# Reading mutations in a minibinder against a DUF86 protein

The target is a DUF86 domain-containing protein from Thermodesulfobacterium.

Target sequence: MVYFIRARSYFKYVQDLLKDLHLYKTKPEEFRKKAREIFQTGLKALWSLSQITPPDHPPSFQEIWQKALESVDPEDQEVLLEAKKIVFSEDKEIDEVFNTLKNFSSVIQKTLKPIL

Starting binder sequence: SPDDYTPRQKAVIRQVLSDSVESLEHRGVAGTPPFKKAARTARRAARTLRKSIRTGSLELAREADRLARQFMAEAEAIVAAQ

The two are predicted to dock like this:
Amino acid sequence: MVYFIRARSYFKYVQDLLKDLHLYKTKPEEFRKKAREIFQTGLKALWSLSQITPPDHPPSFQEIWQKALESVDPEDQEVLLEAKKIVFSEDKEIDEVFNTLKNFSSVIQKTLKPIL
Amino acid sequence: SPDDYTPRQKAVIRQVLSDSVESLEHRGVAGTPPFKKAARTARRAARTLRKSIRTGSLELAREADRLARQFMAEAEAIVAAQ
């Protein structure tokens, strides 16, 4: 897969999952599972910017996380940190998780804008 | 708008231009007319982008953006033909 096409594909999936997330608001466990999937997929979209060839092995979370942080503007790193905190928290309200993921998606869109 | 691209966003363009040409070569299309055209577009986009950064010219930044998008369309066409 050509590099920017992979990043676009991951981001499209983020948008699709986020669009459907409201369907899980009455199923808290499924909602949180989908929220984590959105987060992890969004990090892969950003991480793909640093990949020259298709990876032979699944990268570690730490590798993906570090590359994602490096890909965004410094001012936007807080959005990624908040998204990480909230998708692994069980005590945050569903609406707060949803709004945090919308902001997360917006940062990814901003970062990928030159290739979208 | 390319006028508002941050230095980080410009670095993304440079990396995509270089890395995507290499990725296409791994698909075995090197030397074909469509690949040669895409590679020329990427090289021109990269040169224009460097000049825009050096001069601060918004017109060169807009041109570099147009060329980068042209390259991406050309690269997508190559992938779709496989």
């Amino acid at each position: 897969m050509v590099y920017f096409i992979r990043a676009r594909s991951y981001f499209k999936y983020v948008q699709d999952l986020l669009k459907d997330l409201h369907l899980y608001k009455t199923k808290p466990e499924e909602f949180r599972k989908k929220a984590r999937e959105i987060f992890q997929t969004g990090l892969k979209a950003l991480w793909s910017l640093s990949q020259i060839t298709p990876p032979d092995h699944p990268p570690s979370f730490q590798e993906i996380w570090q590359k994602a942080l490096e890909s965004v503007d410094p001012e936007d790193q807080e959005v990624l940190l908040e998204a990480k905190k909230i998708v692994f928290s069980e005590d945050k309200e569903i609406d707060e998780v949803f709004n945090t993921l919308k902001n997360f998606s917006s940062v990814i869109q901003k970062t990928l804008k030159p290739i979208l | 708008s390319p006028d508002d691209y941050t230095p980080r966003q410009k670095a993304v363009i440079r990396q995509v231009l270089s890395d995507s040409v290499e990725s296409l070569e791994h698909r075995g299309v090197a030397g074909t007319p469509p690949f040669k055209k895409a590679a020329r577009t990427a090289r021109r986009a990269a040169r224009t982008l460097r000049k825009s950064i050096r001069t601060g010219s918004l017109e060169l930044a807009r041109e570099a953006d147009r060329l980068a998008r042209q390259f991406m369309a050309e690269a997508e066409a190559i992938v779709a033909a496989q």

All structures and binding effects here are model predictions, so experiments might show something different.

## 1. M72E

Would the M72E mutant be expected to bind less well than its parent sequence, the starting design? Yes, far less well. In the parent, M72 on binder helix 3 rests against the target's F4 and I115, whereas the mutant has no reliable modelled pose. Burying a charged glutamate against these nonpolar side chains is probably too costly.

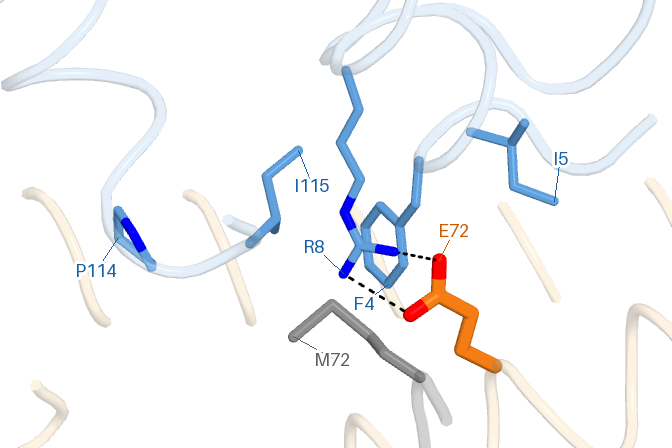
M72E near target F4, R8 and I115, with the old side chain gray, the new one orange and target residues blue. Only one of the repeated predictions is pictured each time, with dashes for its possible hydrogen bonds; only those that persist from model to model count as bonds in the text.

## 2. Y5L/M72I

In predicted binding, is Y5L/M72I an improvement or a regression? A large regression. The binder's loop residue Y5 lies against target P114, and its M72 against target F4 and I115, but the mutant cannot be placed with confidence. Both replacements are hydrophobic, so shape or reach may matter, though neither mutation can be blamed individually.

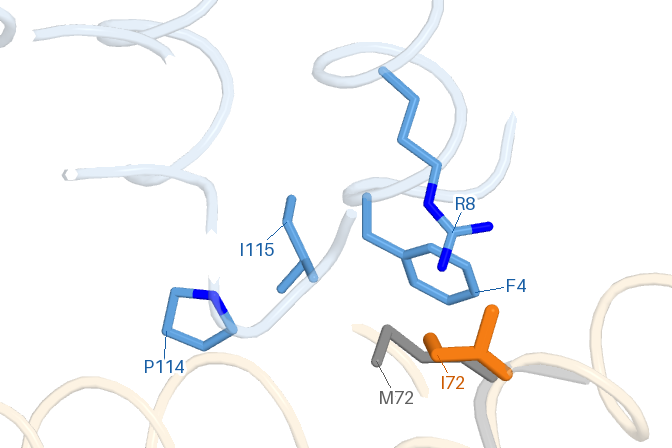
M72I overlaid on the parent's pose, beside target F4 and I115.

## 3. Q9V/R27L

Should Q9V/R27L be predicted to bind worse than the parent sequence? Yes, much worse. On binder helix 1, Q9 hydrogen-bonds to the backbone of target K110 and leans on P114, while R27 only grazes target M1 and V2. No dependable complex emerges for the mutant. Valine's side chain cannot make that hydrogen bond, a plausible cause that this pair does not isolate.

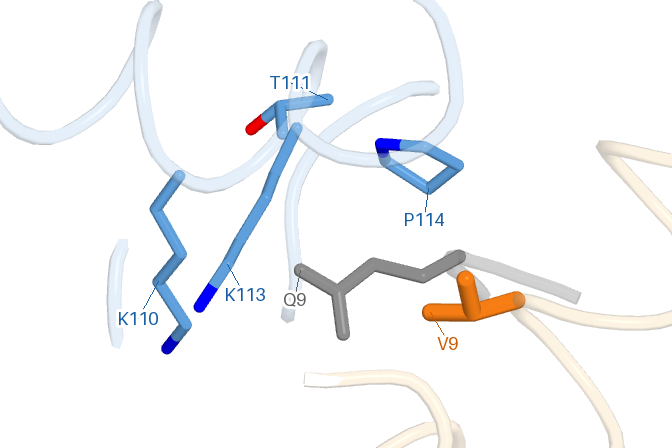
Q9V overlaid on the parent's pose, near target K110 and P114.

## 4. R69F/M72L

Would R69F/M72L bind less well than the parent sequence in the model? Yes, by a wide margin, and its pose is uncertain. R69 on binder helix 3 donates hydrogen bonds to the backbone of target K113 and P114, which a phenyl ring cannot do. Leucine may also fit target F4 and I115 less well than flexible methionine, so either change could be responsible.

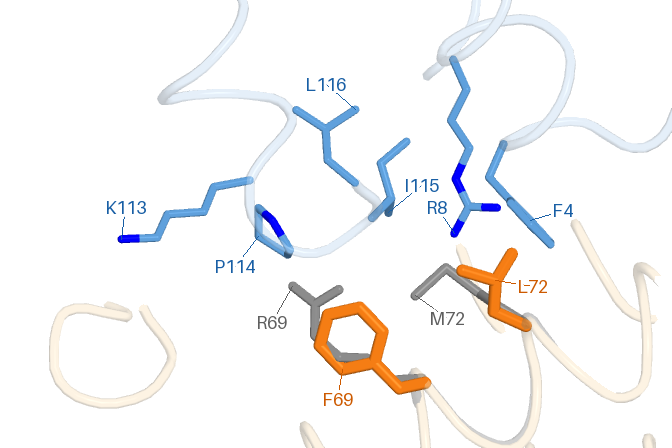
R69F/M72L superimposed on the parent's pose, with target F4, K113, P114 and I115.

## 5. T6H

Does T6H improve or set back computed binding? It sets it back sharply. The binder's loop residue T6 sits against target D73 and hydrogen-bonds to it, while the mutant finds no convincing placement. Histidine can also form hydrogen bonds, so the site probably depends on threonine's small size and hydroxyl geometry.

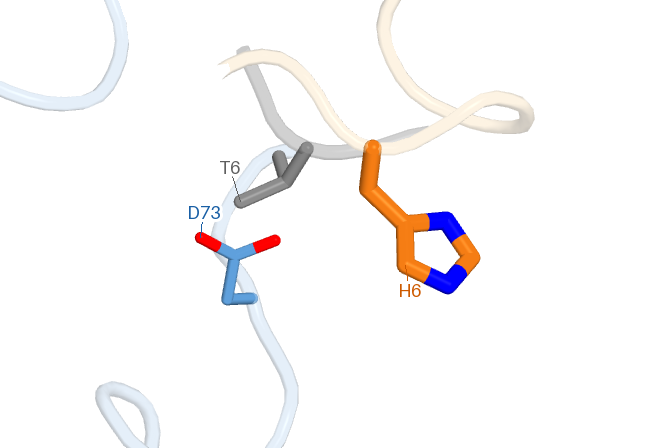
T6H laid onto the parent's pose, next to target D73.

## 6. Q9L

When choosing what to keep, should you expect Q9L to bind worse than the parent sequence? Yes, far worse, with no trustworthy pose. Leucine is close to glutamine in size and could in principle cover target P114, but it lacks the amide that bonds to the target's K110 backbone. That polar link appears important.

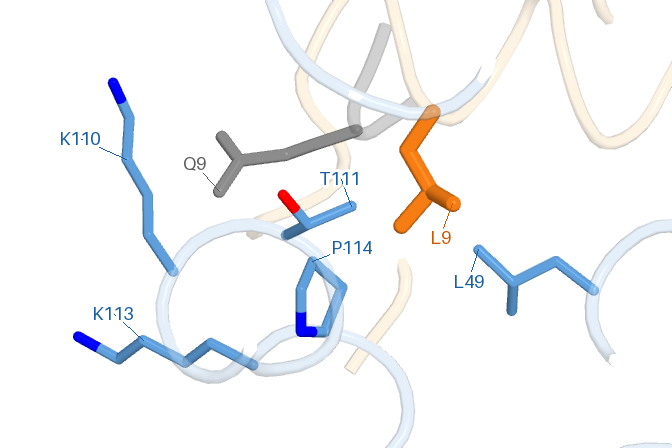
Q9L among target L49, K110 and P114.

## 7. Q9A

Would Q9A be predicted to bind less well than the parent sequence? Yes, much less well, and the complex is again unresolved. Alanine is unlikely to clash, but it gives up glutamine's reach toward target K110 and P114. Together with leucine and valine, it suggests that the trouble is the missing amide.

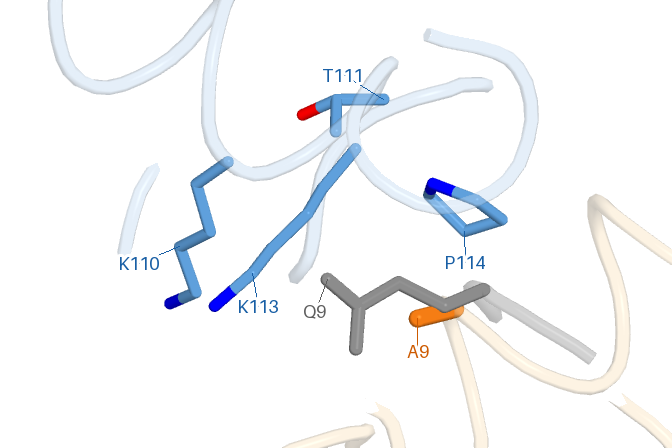
Q9A facing target K110, T111 and P114.

## 8. D19F/R69F

Is D19F/R69F a gain or a loss in modelled binding? A heavy loss. In the parent, D19 on binder helix 1 touches target Y3 and I52, and binder R69 bonds to the target backbone at K113 and P114. The mutant has no reliable pose. Both mutants containing R69F fare badly, which casts suspicion on it, but neither tests it alone.

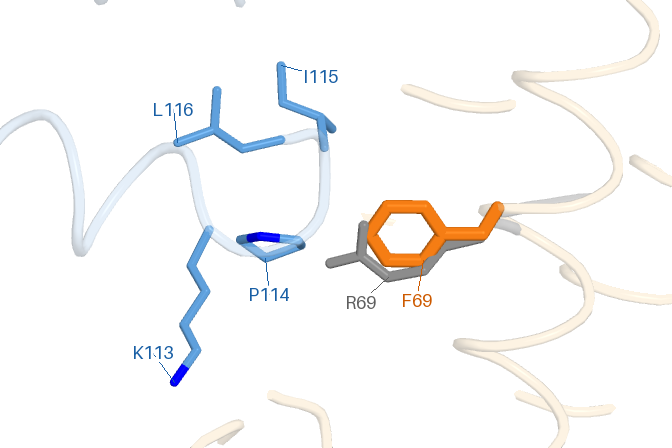
R69F overlaid on the parent's pose, by target K113, P114, I115 and L116.

## 9. R27M/A61L

Should R27M/A61L be expected to bind worse than the parent sequence? No, it should bind better, and it becomes the new parent. Binder R27 brushes target M1 and V2, and methionine brushes only V2. Position 61, on binder helix 3, makes no lasting target contact before or after.

Elsewhere, the binder's S1 backbone gains a hydrogen bond to target K113, and its S23 settles against target V2. Binder R8 loses its bond to the target's S71 backbone, and binder D19 leaves target Y3. The benefit may be indirect, and it cannot be assigned to either mutation.

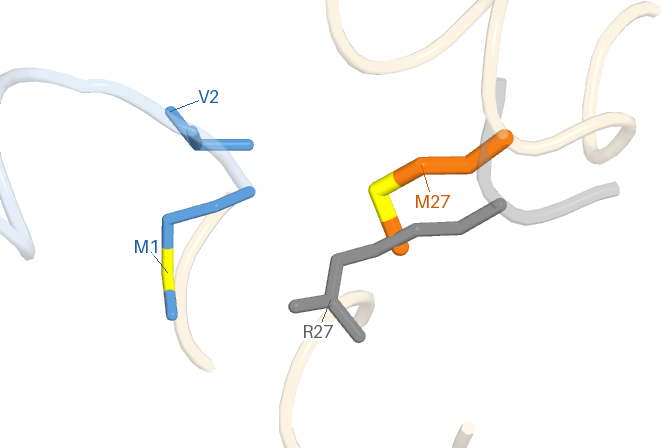
R27M beside target M1 and V2.

## 10. R14F/L24M/E25K

Would R14F/L24M/E25K bind less well than the parent sequence in the model? No, it would bind better, so all three mutations carry forward. On binder helix 1, positions 14 and 25 have no persistent target contact in either design, and M24 only skims target V2, where L24 rests against it. The contacts do not explain this gain.

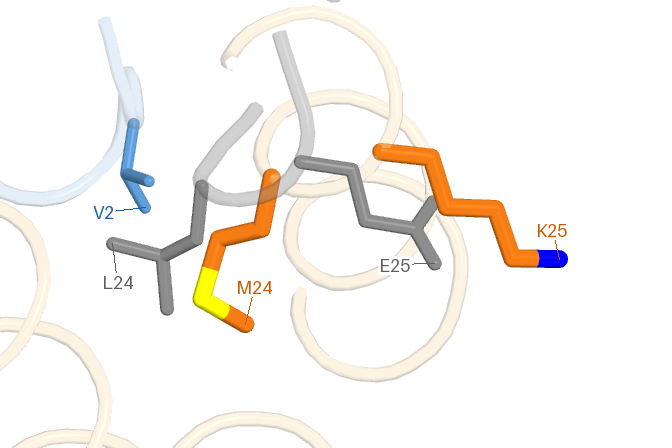
L24M and E25K with target V2.

## 11. A75F

In predicted binding, is A75F an improvement or a regression? A regression. A75 on binder helix 3 meets target F4, and phenylalanine extends that contact to V2 and I5. Binder D19 also regains target Y3. However, the binder loses packing from its R8 to target V72 and from its S20 to target F4, along with a hydrogen bond from its S23 to the target's I52 backbone. The larger ring may wedge helix 1 out of position.

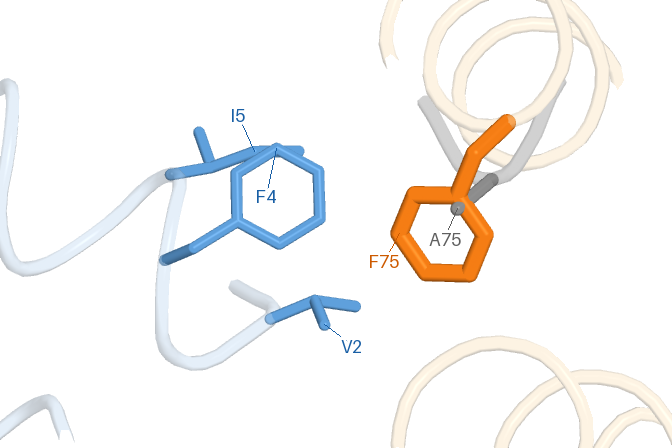
A75F against target V2, F4 and I5.

## 12. D4N/Y5F

In deciding what to keep, should you expect D4N/Y5F to bind worse than the parent sequence? Yes, worse. The binder's loop residue D4 forms a salt bridge with target K113, whereas neutral asparagine holds no stable contact. F5 covers target K113 and P114 as tyrosine does, but the binder's S1 backbone bond to K113 disappears. The lost charge pairing is a reasonable suspect, though this mutant alone cannot separate the two changes.

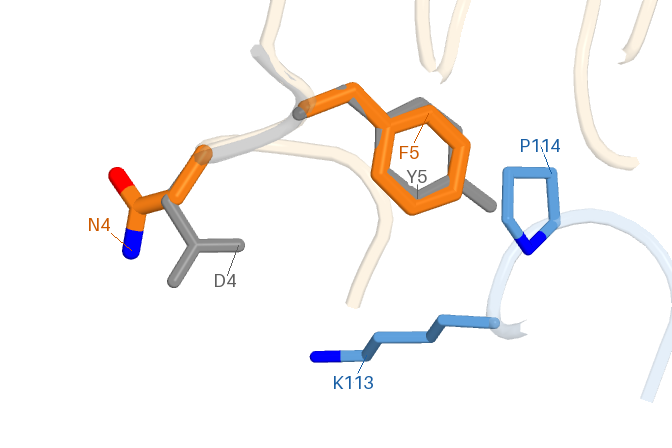
D4N/Y5F near target K113 and P114.

## 13. D19N

Would D19N be predicted to bind less well than the parent sequence? No, it would bind better, and it is carried forward. Asparagine keeps aspartate's contact with target I52 and adds a hydrogen bond to the backbone of target L49. An amide can donate to a backbone carbonyl where a charged carboxylate cannot, which probably explains the gain from a side chain of nearly the same size.

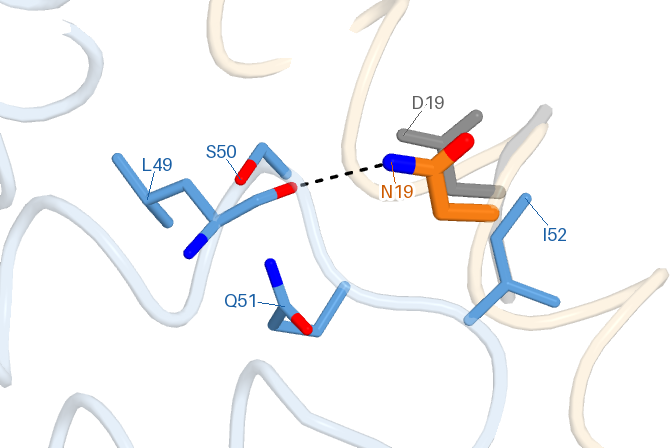
D19N alongside target L49, S50, Q51 and I52.

## 14. Y5F

Does Y5F improve or weaken computed binding? Neither; it performs on par, and the parent sequence keeps tyrosine. Either ring lies against target K113 and P114, so the hydroxyl seems dispensable. The binder's S1 bond to target K113 vanishes again, this time without evident cost. That points to D4N as the liability in D4N/Y5F, although the two parents differ at position 19.

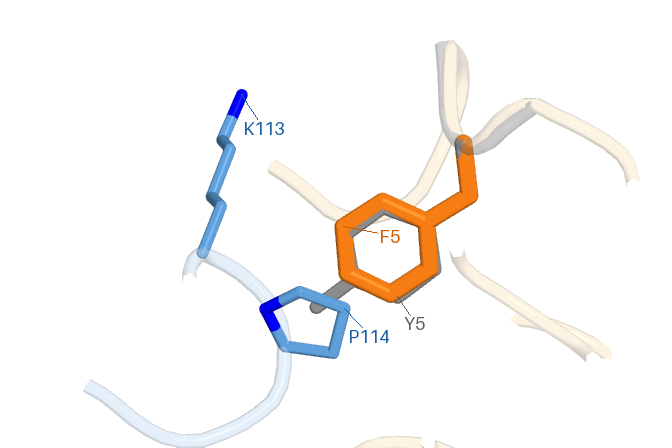
Y5F beside target K113 and P114.

## 15. Q9F/S20K/A75I

Should Q9F/S20K/A75I be predicted to bind worse than the parent sequence? Yes, far worse, and no credible pose emerges. Q9F removes the amide that bonds to target K110, while S20K and A75I enlarge small binder residues lying against target F4. The result fits the earlier losses at positions 9 and 75, but each mutation's share is unknown.

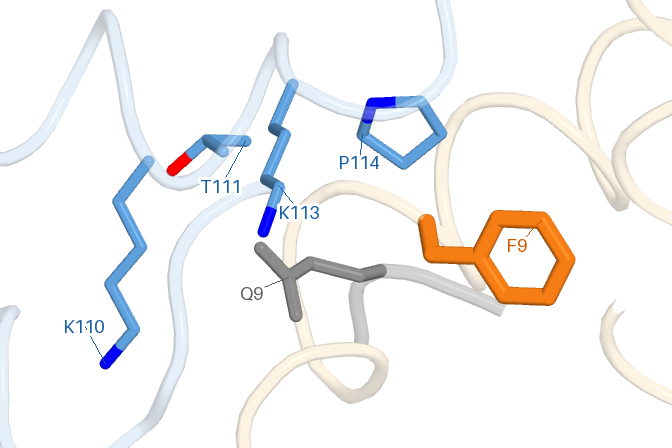
Q9F superimposed on the parent's pose, near target K110 and P114.

## 16. S20T/H26S

Would S20T/H26S be expected to bind less well than the parent sequence? No, about as well, and the parent stays. On binder helix 1, T20 keeps serine's contact with target F4 and also reaches V2. S26 scarcely meets target T53, which histidine lies against, and binder E22 slips off target I52. Either these contacts matter little, or their gains and losses cancel.

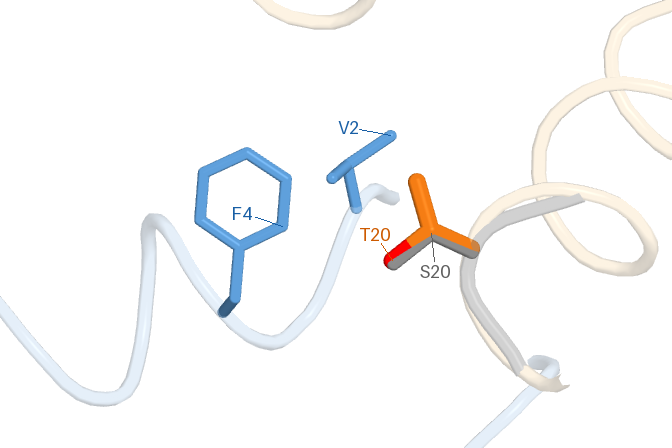
S20T with target V2 and F4.

## 17. R8V/V12Y/V79W

Is R8V/V12Y/V79W a step forward or back in modelled binding? A long step back. R8 on binder helix 1 hydrogen-bonds to the backbone of target E70 and V72 and lies along S71, V72 and D73. Valine retains only the D73 contact. Binder Y12 still meets target L49, and W79 on helix 3 adds target M1 to V2 and I5.

Meanwhile, binder Q15, E22 and S23 lose their packing against target L49, I52 and V2, respectively. Both the missing arginine bonds and the added bulk could contribute.

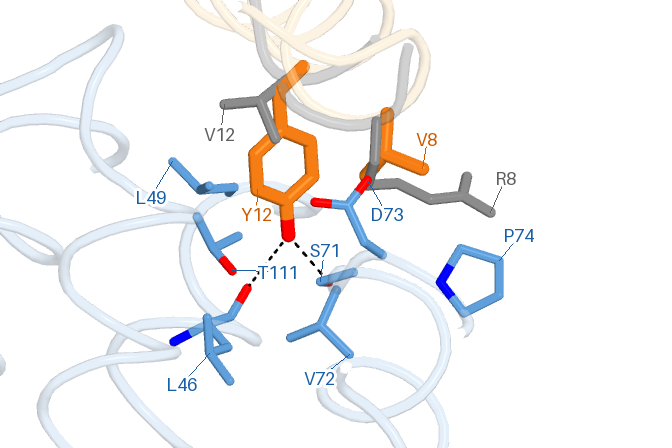
R8V and V12Y near target L49, S71, V72 and D73.

## 18. Y5M/R8F/E76I

Should you expect Y5M/R8F/E76I to bind worse than the parent sequence? Yes, much worse. Binder M5 gives up tyrosine's hold on target K113 and P114. Binder F8 spreads over target S71 to P74 but makes none of arginine's backbone bonds. On binder helix 3, I76 still touches target F4 and I5 but loses glutamate's salt bridge to the target's R8, which now sits near the like-charged binder R69.

The binder's S1 bond to target K113 and its T6 contacts with target D73 go too. Nonpolar contact seems a poor substitute for these polar links, though no mutation is tested alone.

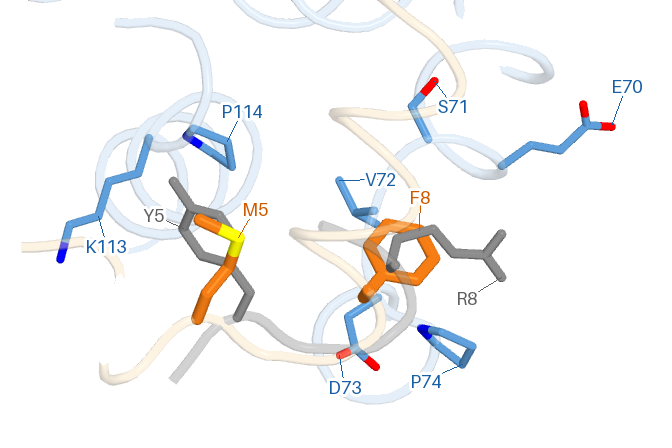
R8F and Y5M with target E70 to P74, K113 and P114.

## What this target wants from a binder

The best design carries R14F/D19N/L24M/E25K/R27M/A61L. It is predicted to bind far better than the start, with a confidently modelled interface.

Final binder sequence: SPDDYTPRQKAVIFQVLSNSVESMKHMGVAGTPPFKKAARTARRAARTLRKSIRTGSLELLREADRLARQFMAEAEAIVAAQ

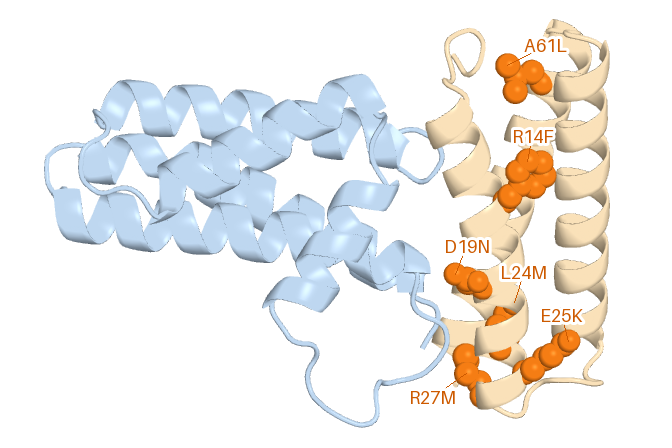
The whole final complex, with the target pale blue, the binder pale orange and side chains that differ from the start as orange spheres.

The predictions favor a binder that covers the target's nonpolar patch at F4, P114 and I115 and hydrogen-bonds to exposed backbone around it. Binder I13, V16, M72 and A75 supply much of that cover. Methionine is preferred over glutamate at 72, small side chains suit 20 and 75, and either tyrosine or phenylalanine serves at 5.

Among the binder's polar positions, single mutations support threonine at 6 for target D73, glutamine at 9 for the target's K110 backbone, and asparagine at 19 for its L49 backbone. Combined mutations suggest, less firmly, keeping binder R8 and R69 as donors to the target backbone, and binder D4 and E76 as acidic partners for target K113 and R8. The changes at binder positions 14, 24, 25, 27 and 61 are favored only as groups, with little direct target contact.

The predictions disfavor a negative charge at 72, a bulky ring at 75, and hydrophobic replacements for the side chains that bond to the target's backbone, even when the new residue touches more of the target.